A phenylalanine on a helix of the target lies where helices, a strand and loops meet to form a binding site. The target is a DUF4825 domain-containing protein from Peptoniphilus, possibly just one domain of it, and the binder is a helical miniprotein of 86 residues.

Target sequence: MKKIFLVLGMTLLLVACSTKTPEYQLNKTKYVGDNSKVIAIVDGLKYPNGLAYDNIEIQSEKEPYGLSVNLSGEGEANLFDQAVVTFAMIDNLGELKYFNSNKEIGLYTREAVDLILNTNGTSLEELNKDGKKLQEYIDKANLAESK

Starting binder: VKELKKELDKAIKIAEFMIKNPNVLSDEEKKKFEKQLRKIERKFRRKLKKIDDDDEEEQEKYRKELKKDIKKLARQVYKILLEKRN

Predicted complex (target, then binder):
Amino acid sequence: MKKIFLVLGMTLLLVACSTKTPEYQLNKTKYVGDNSKVIAIVDGLKYPNGLAYDNIEIQSEKEPYGLSVNLSGEGEANLFDQAVVTFAMIDNLGELKYFNSNKEIGLYTREAVDLILNTNGTSLEELNKDGKKLQEYIDKANLAESK
Amino acid sequence: VKELKKELDKAIKIAEFMIKNPNVLSDEEKKKFEKQLRKIERKFRRKLKKIDDDDEEEQEKYRKELKKDIKKLARQVYKILLEKRN
């Protein structure tokens, strides 16, 4: 009995080690308060128009839980695809704001983003649970930073 | 019926955020989508008054039609988001 459990446990570890997990899956988190993973998620995304990650501010005192992403650079951009990936990777995130030079340049909510995704036969839940589909989304939207 | 009213109110609120909050829509586009959303809202508030509390099939049909109409609006918004992706 104990030997069977040890073998099953070792087998599961070997499968996990031998299977390449996409880098974004390593940063997926249930909680917006997981500061290091949340930063890794938003800093790992490519932003348009020369915008780039600077810092975050987390609002977790009251639901819906929020995240503010401060971007360096100038101007406005369509950040919908970045919002999709960020919501998909942070389970309890409900509201996402983007700022540039202390000006709000984007406001996204989980439910509104998900409503839009549903028109194309996908969802935030599906992207959260299926790393292949999330990677396909990231690739199609050209969201991976090449550093 | 009370459950359906809450579902309608929630669906309308989500669609309002969808129209207003992605700052890529022009004022004219927002006005157009708000008019469409209000037509949907009026349609389903009228239907709600006629629904039999004991008819589960009628209630499920209501939910499917509401979801379909809201999804058509969201598809138009998504098309604009794709056009403005670059």

The structures here are computed, and every effect comes from a model's scoring of the interface, unconfirmed by experiment.

That phenylalanine is the target's Phe80. Nearby runs a target helix bearing Glu111, Ala112, Leu115, Ile116 and Thr119, against which the binder lays its first and third helices. Each round edits the reference, meaning the best binder so far, and is compared with it.

Round 1 changes valine 24 to alanine, lysine 71 to serine and arginine 85 to lysine. On the target, the valine rests against Asn78, the lysine touches Thr119 and hydrogen-bonds to the Asn118 backbone, and the arginine forms a salt bridge with Asp81 while touching Ala141. The combination is predicted to destabilize the complex severely, and the starting design stays. The model cannot place this variant with confidence, so there are no reliable new contacts and no way to apportion blame.

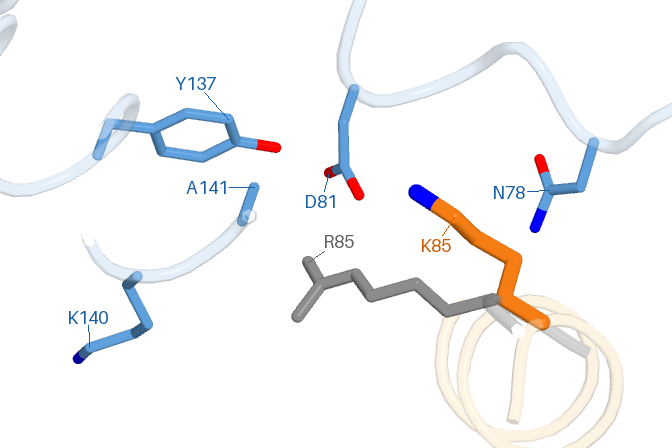
Arginine 85 to lysine, laid onto the earlier pose near target Asn78, Asp81 and Ala141, with the old side chain gray, the new one orange and target residues blue. These views use one predicted model apiece and draw its polar contacts as dashes; a bond that most other predictions lack is treated as absent in the text.

Round 2 takes asparagine 21 to serine and leucine 81 to isoleucine. The asparagine grazes the target's Leu107, and the leucine packs against its Phe80 and Ile116. This pair is superior by the score and becomes the reference. Binder Ser21 brushes target Leu107 and Tyr108, while Ile81 keeps the leucine's packing and adds a backbone hydrogen bond to target Asn78. The branched isoleucine may seat the helix end better, although either edit could be responsible.

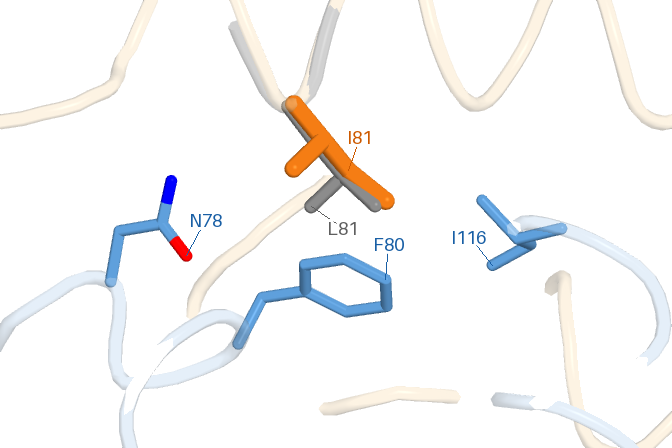
Leucine 81 to isoleucine, with target Asn78, Phe80 and Ile116.

In round 3, the edits are valine 24 to isoleucine and isoleucine 70 to proline. The valine now only skims target Asn78 and Tyr108; the isoleucine lies against target Leu115. The result is predicted to be highly damaging and is dropped. Binder Ile24 packs on target Tyr108, but Pro70 holds no lasting contact. Proline lacks the amide hydrogen that a helix needs, making it the likelier culprit, though it is not tested alone.

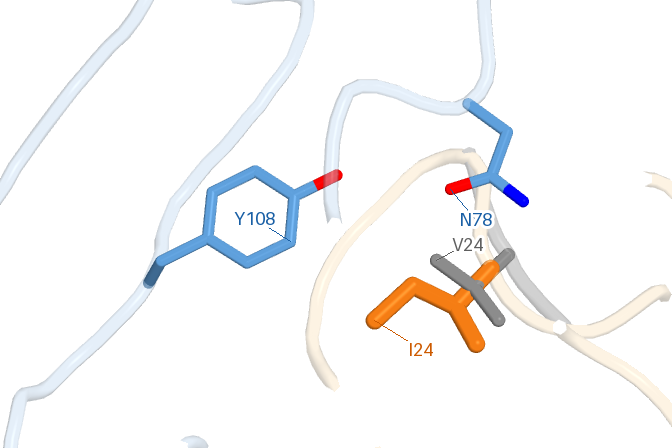
Valine 24 to isoleucine, beside target Asn78 and Tyr108.

Round 4 changes tyrosine 78 to serine, replacing a ring that lies against target Ile116 and Asn120. The edit is predicted to be tolerated, with no real gain, so the reference stands. The serine hydrogen-bonds to target Asn120, and the binder's Leu82 and Arg85 gain packing on target Phe80 and Asp81, respectively. These contacts plausibly make up for the missing ring.

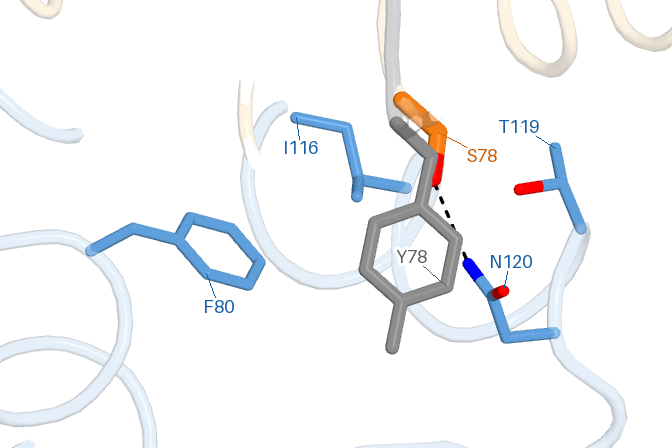
Tyrosine 78 to serine, among target Phe80, Ile116, Thr119 and Asn120.

Round 5 edits arginine 75 to glycine. The arginine leans on target Thr119. By the score, the variant is level with the reference, which is kept. Glycine hardly reaches the threonine, while binder Asn23 gains hydrogen bonds to target Tyr108 and the Ala77 backbone. Either the arginine contributes little or those distant gains offset its loss.

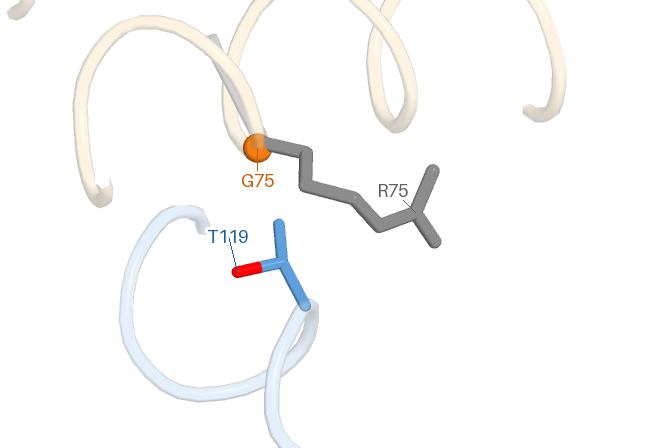
Arginine 75 to glycine, next to target Thr119.

Round 6 turns tyrosine 78 to phenylalanine, taking only the hydroxyl from the side chain that meets target Ile116 and Asn120. This proves inferior by the score and is not kept. The ring retains both partners, and binder Asn23 gains a hydrogen bond to the target's Ala77 backbone, so the contacts do not explain the decline. Since serine is tolerated, a hydroxyl may suit the polar surroundings of target Asn120.

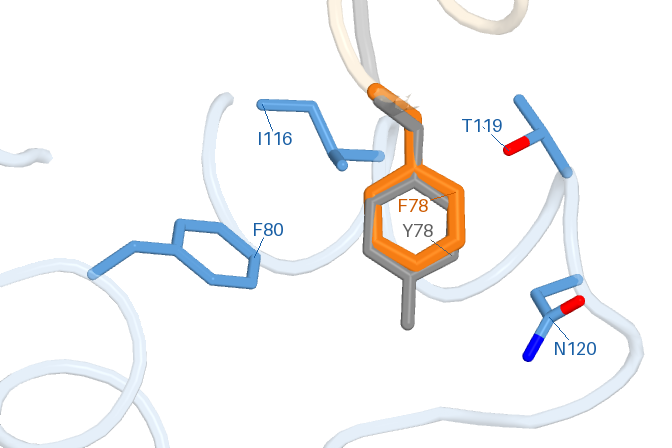
Tyrosine 78 to phenylalanine, with target Ile116, Thr119 and Asn120.

Round 7 combines lysine 10 to tyrosine, alanine 15 to leucine and arginine 75 to lysine. The lysine makes a salt bridge with target Glu111, the alanine has no steady partner, and the arginine touches target Thr119. Together the edits are predicted to destabilize the complex greatly, and all are discarded. Binder Tyr10 packs on the glutamate without pairing its charge, Leu15 finds no partner, and Lys75 keeps the threonine contact. Despite gains elsewhere, binder Met18 loses target Leu115, Ile81 loses target Ile116, and Lys84 loses its backbone hydrogen bond to target Asn78. The missing salt bridge and a shifted fit may both contribute.

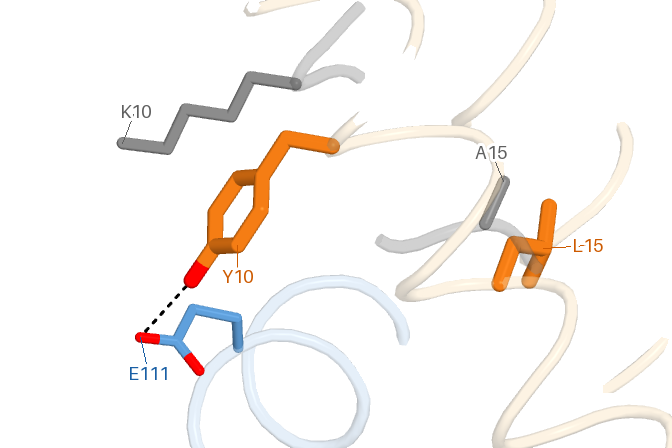
Lysine 10 to tyrosine and alanine 15 to leucine, shown with target Glu111.

Round 8 brings phenylalanine 17 to asparagine, lysine 71 to leucine and arginine 85 to asparagine. The old residues meet target Thr109, Thr119 and Asp81, respectively. The variant is far inferior by the score, leaving the reference in place. Binder Asn17 only grazes target Thr109 and Ala112, Leu71 shifts to target Asn118, and Asn85 offers Asp81 a hydrogen bond in place of a salt bridge. The bridge from binder Lys10 to target Glu111 also disappears, as do contacts with target Asn78 and Pro48. Losing both charge pairs is a plausible cause, but no single edit can be blamed.

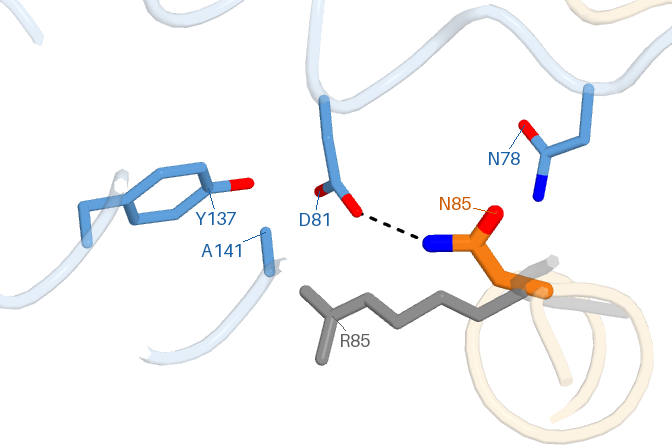
Arginine 85 to asparagine, near target Asn78, Asp81, Tyr137 and Ala141.

In round 9, the edit is tyrosine 78 to valine, again at the contact with target Ile116 and Asn120. It is predicted to be very damaging and is set aside. Valine touches target Ile116 and Thr119 but not Asn120; binder Lys10 loses its salt bridge and Lys71 its contact with Thr119. Small size alone cannot explain this, given serine. Valine lacks a hydroxyl and is poorly suited to helices, which may unsettle the fit.

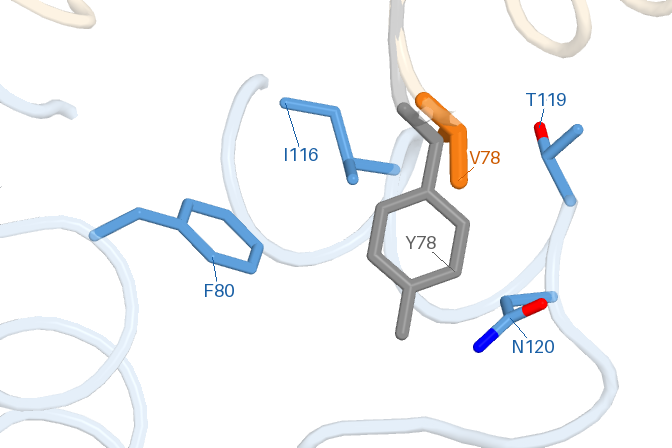
Tyrosine 78 to valine, facing target Ile116, Thr119 and Asn120.

Round 10 changes methionine 18 to tyrosine, where the methionine nestles against target Leu115 and Ile116. The model predicts strong destabilization of the complex, and methionine stays. No trustworthy binding arrangement emerges. A broad, rigid ring probably cannot fit where a flexible chain follows the hydrophobic surface.

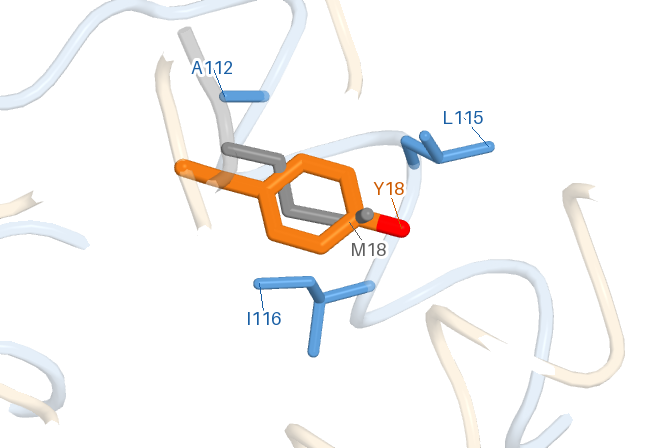
Methionine 18 to tyrosine, with target Ala112, Leu115 and Ile116.

Round 11 edits phenylalanine 17 to glutamine. The ring packs against target Thr109. This edit is predicted to be advantageous, and the variant becomes the reference. Glutamine preserves the packing and adds a hydrogen bond to the threonine, while binder Asn23 bonds to the target's Ala77 backbone. An amide seems to suit this polar partner, provided it reaches; the shorter asparagine of round 8 scarcely does.

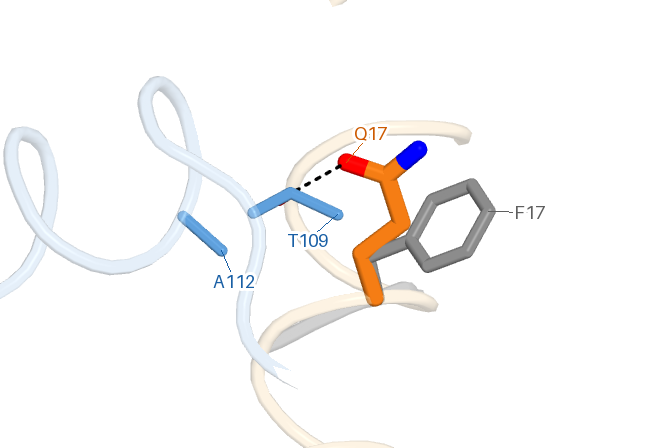
Phenylalanine 17 to glutamine, beside target Thr109 and Ala112.

Round 12 takes arginine 85 to glutamate, reversing the charge that pairs with target Asp81. The complex is predicted to be destabilized, so arginine remains. The glutamate sits close to the aspartate, and repulsion in place of attraction is the likely reason.

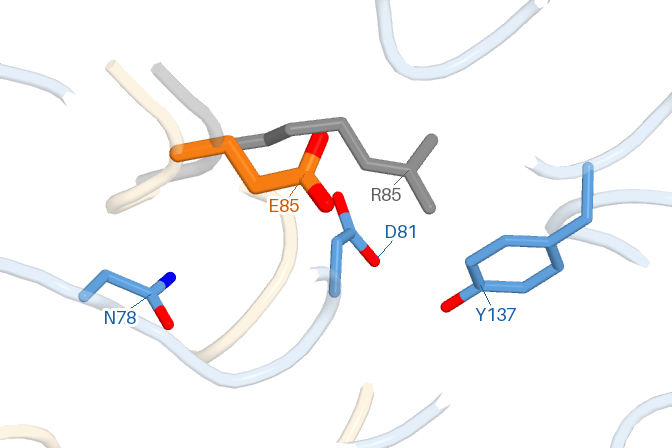
Arginine 85 to glutamate, near target Asn78, Asp81 and Tyr137.

Round 13 joins proline 22 to phenylalanine, lysine 71 to methionine and arginine 75 to lysine. The proline just brushes target Leu107, and the other two rest on target Thr119. The set is predicted to stabilize the complex, and all three edits are carried forward. Binder Phe22 settles among target Phe80, Tyr108, Ala112 and Val113, and its backbone hydrogen-bonds to Tyr108. Binder Ser21 now pairs backbone to backbone with target Leu107, and Asn23 trades the target's Ala77 for Glu76. Binder Met71 touches target Asn118 and Thr119, and Lys75 stays on Thr119. Filling a hydrophobic pocket while pairing with the strand is an attractive explanation, but the phenylalanine is never tested alone.

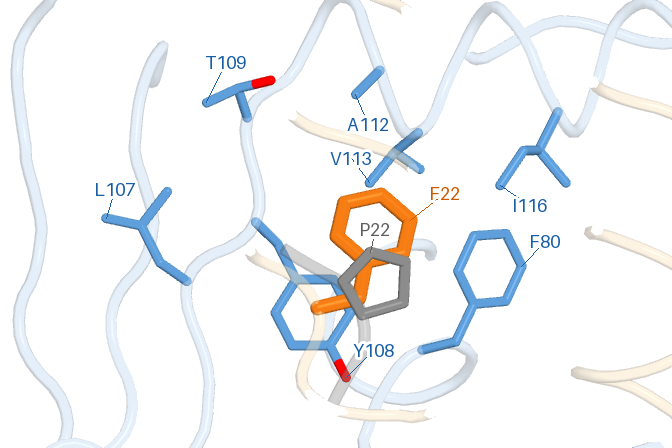
Proline 22 to phenylalanine, among target Phe80, Leu107, Tyr108, Ala112 and Val113.

Round 14 tests alanine 15 to leucine by itself. The alanine has no steady contact with the target. The variant is inferior by the score and is not adopted. Leucine makes only glancing contact with target Leu115, which does not account for the decline; its bulk might disturb the binder's own packing.

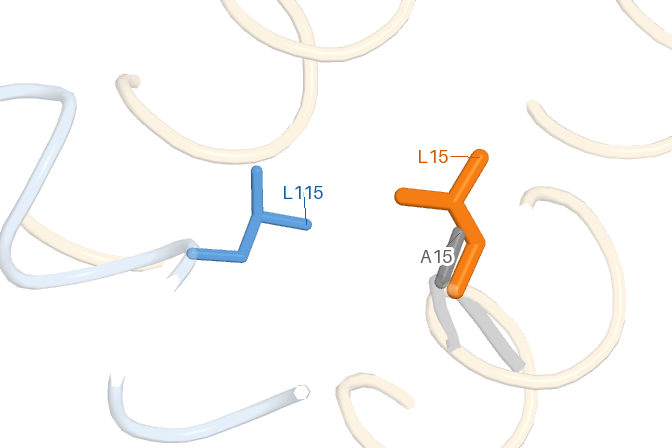
Alanine 15 to leucine, near target Leu115.

Round 15 groups lysine 6 to glutamate, glutamate 65 to aspartate and tyrosine 78 to serine. Only the tyrosine has steady target partners, Ile116 and Asn120. The edits are predicted to be tolerated, and the reference is unchanged. Binder Glu6 and Asp65 make no lasting contact, while Ser78 hydrogen-bonds to target Thr119 and Asn120. Binder Leu82 again reaches target Phe80, though Asn23 loses its packing on target Ile105. The gains and losses apparently balance.

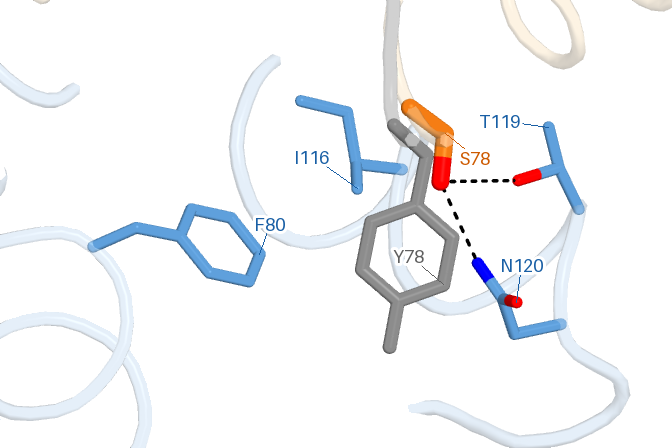
Tyrosine 78 to serine, with target Ile116, Thr119 and Asn120.

Round 16 pairs lysine 10 to arginine with arginine 85 to isoleucine. The old residues form salt bridges with target Glu111 and Asp81, respectively. The pair is predicted to be damaging and is dropped. Binder Arg10 keeps its bridge, but Ile85 merely skims target Asn78 and Asp81. Binder Ile14, Lys84 and Asn86 also lose contacts with target Ala112, Asn78 and Pro48, respectively. Removing the charge at 85 is the likelier cause, consistent with round 12, though the edits are not separated.

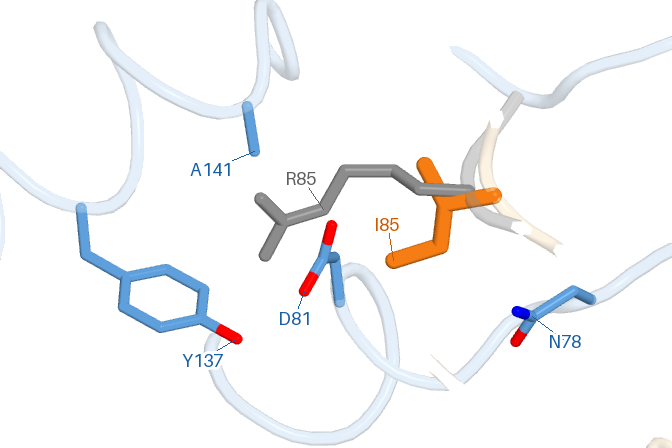
Arginine 85 to isoleucine, near target Asn78, Asp81, Tyr137 and Ala141.

Round 17 applies tyrosine 78 to serine alone to the current reference, where the ring still meets target Ile116 and Asn120. The score is essentially unmoved, and tyrosine is retained. Serine again hydrogen-bonds to target Thr119 and Asn120, and binder Leu82 packs on target Phe80. The resemblance to round 15 suggests that the edits at 6 and 65 matter little.

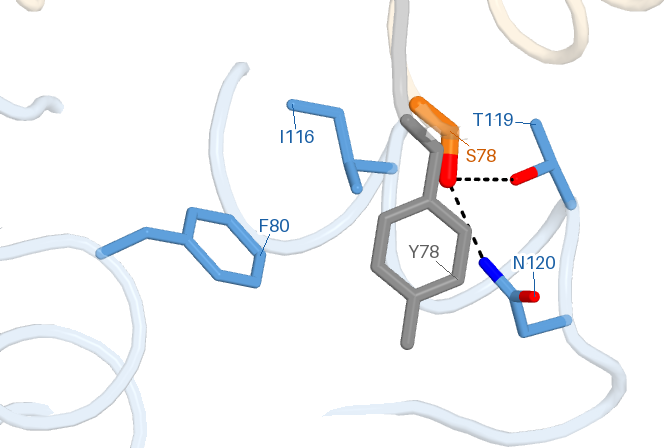
Tyrosine 78 to serine, alongside target Phe80, Ile116, Thr119 and Asn120.

The best design is the one from round 13, far superior to the start by the score and with a confidently predicted interface. It carries Gln17, Ser21, Phe22, Met71, Lys75 and Ile81.

Final binder: VKELKKELDKAIKIAEQMIKSFNVLSDEEKKKFEKQLRKIERKFRRKLKKIDDDDEEEQEKYRKELKKDIMKLAKQVYKIILEKRN

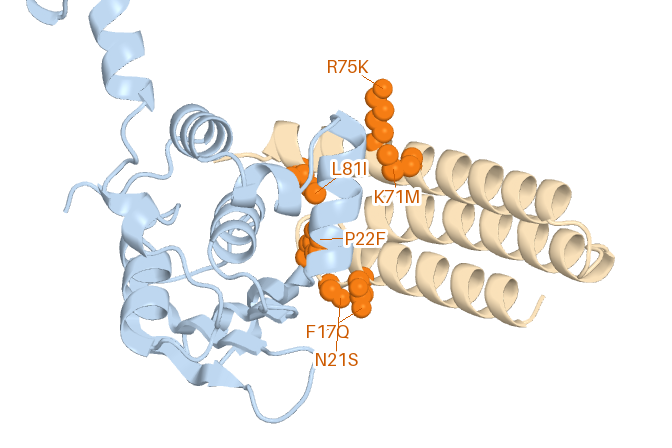
The whole final complex, with the target pale blue, the binder pale orange and side chains that differ from the start as orange spheres.

The predictions favor a hydrophobic center with polar partners around it. Binder Ile14, Met18, Ile70, Ala74 and Val77 cover the target helix around Leu115 and Ile116, and Ile81 meets target Phe80. The best design also puts an aromatic ring at 22 between target Phe80 and Tyr108, with the adjoining backbone bonded to the target strand, although that feature arrives with other edits.

Around this center, the predictions favor positive side chains at binder positions 10 and 85, facing target Glu111 and Asp81, and glutamine at 17 for target Thr109. Binder position 78 does best with a hydroxyl, from tyrosine or serine, near target Asn120, while 75 appears permissive. They argue against tyrosine at 18, leucine at 15, phenylalanine or valine at 78, an acid at 85 and, less directly, an uncharged residue at 85 or proline within the third helix.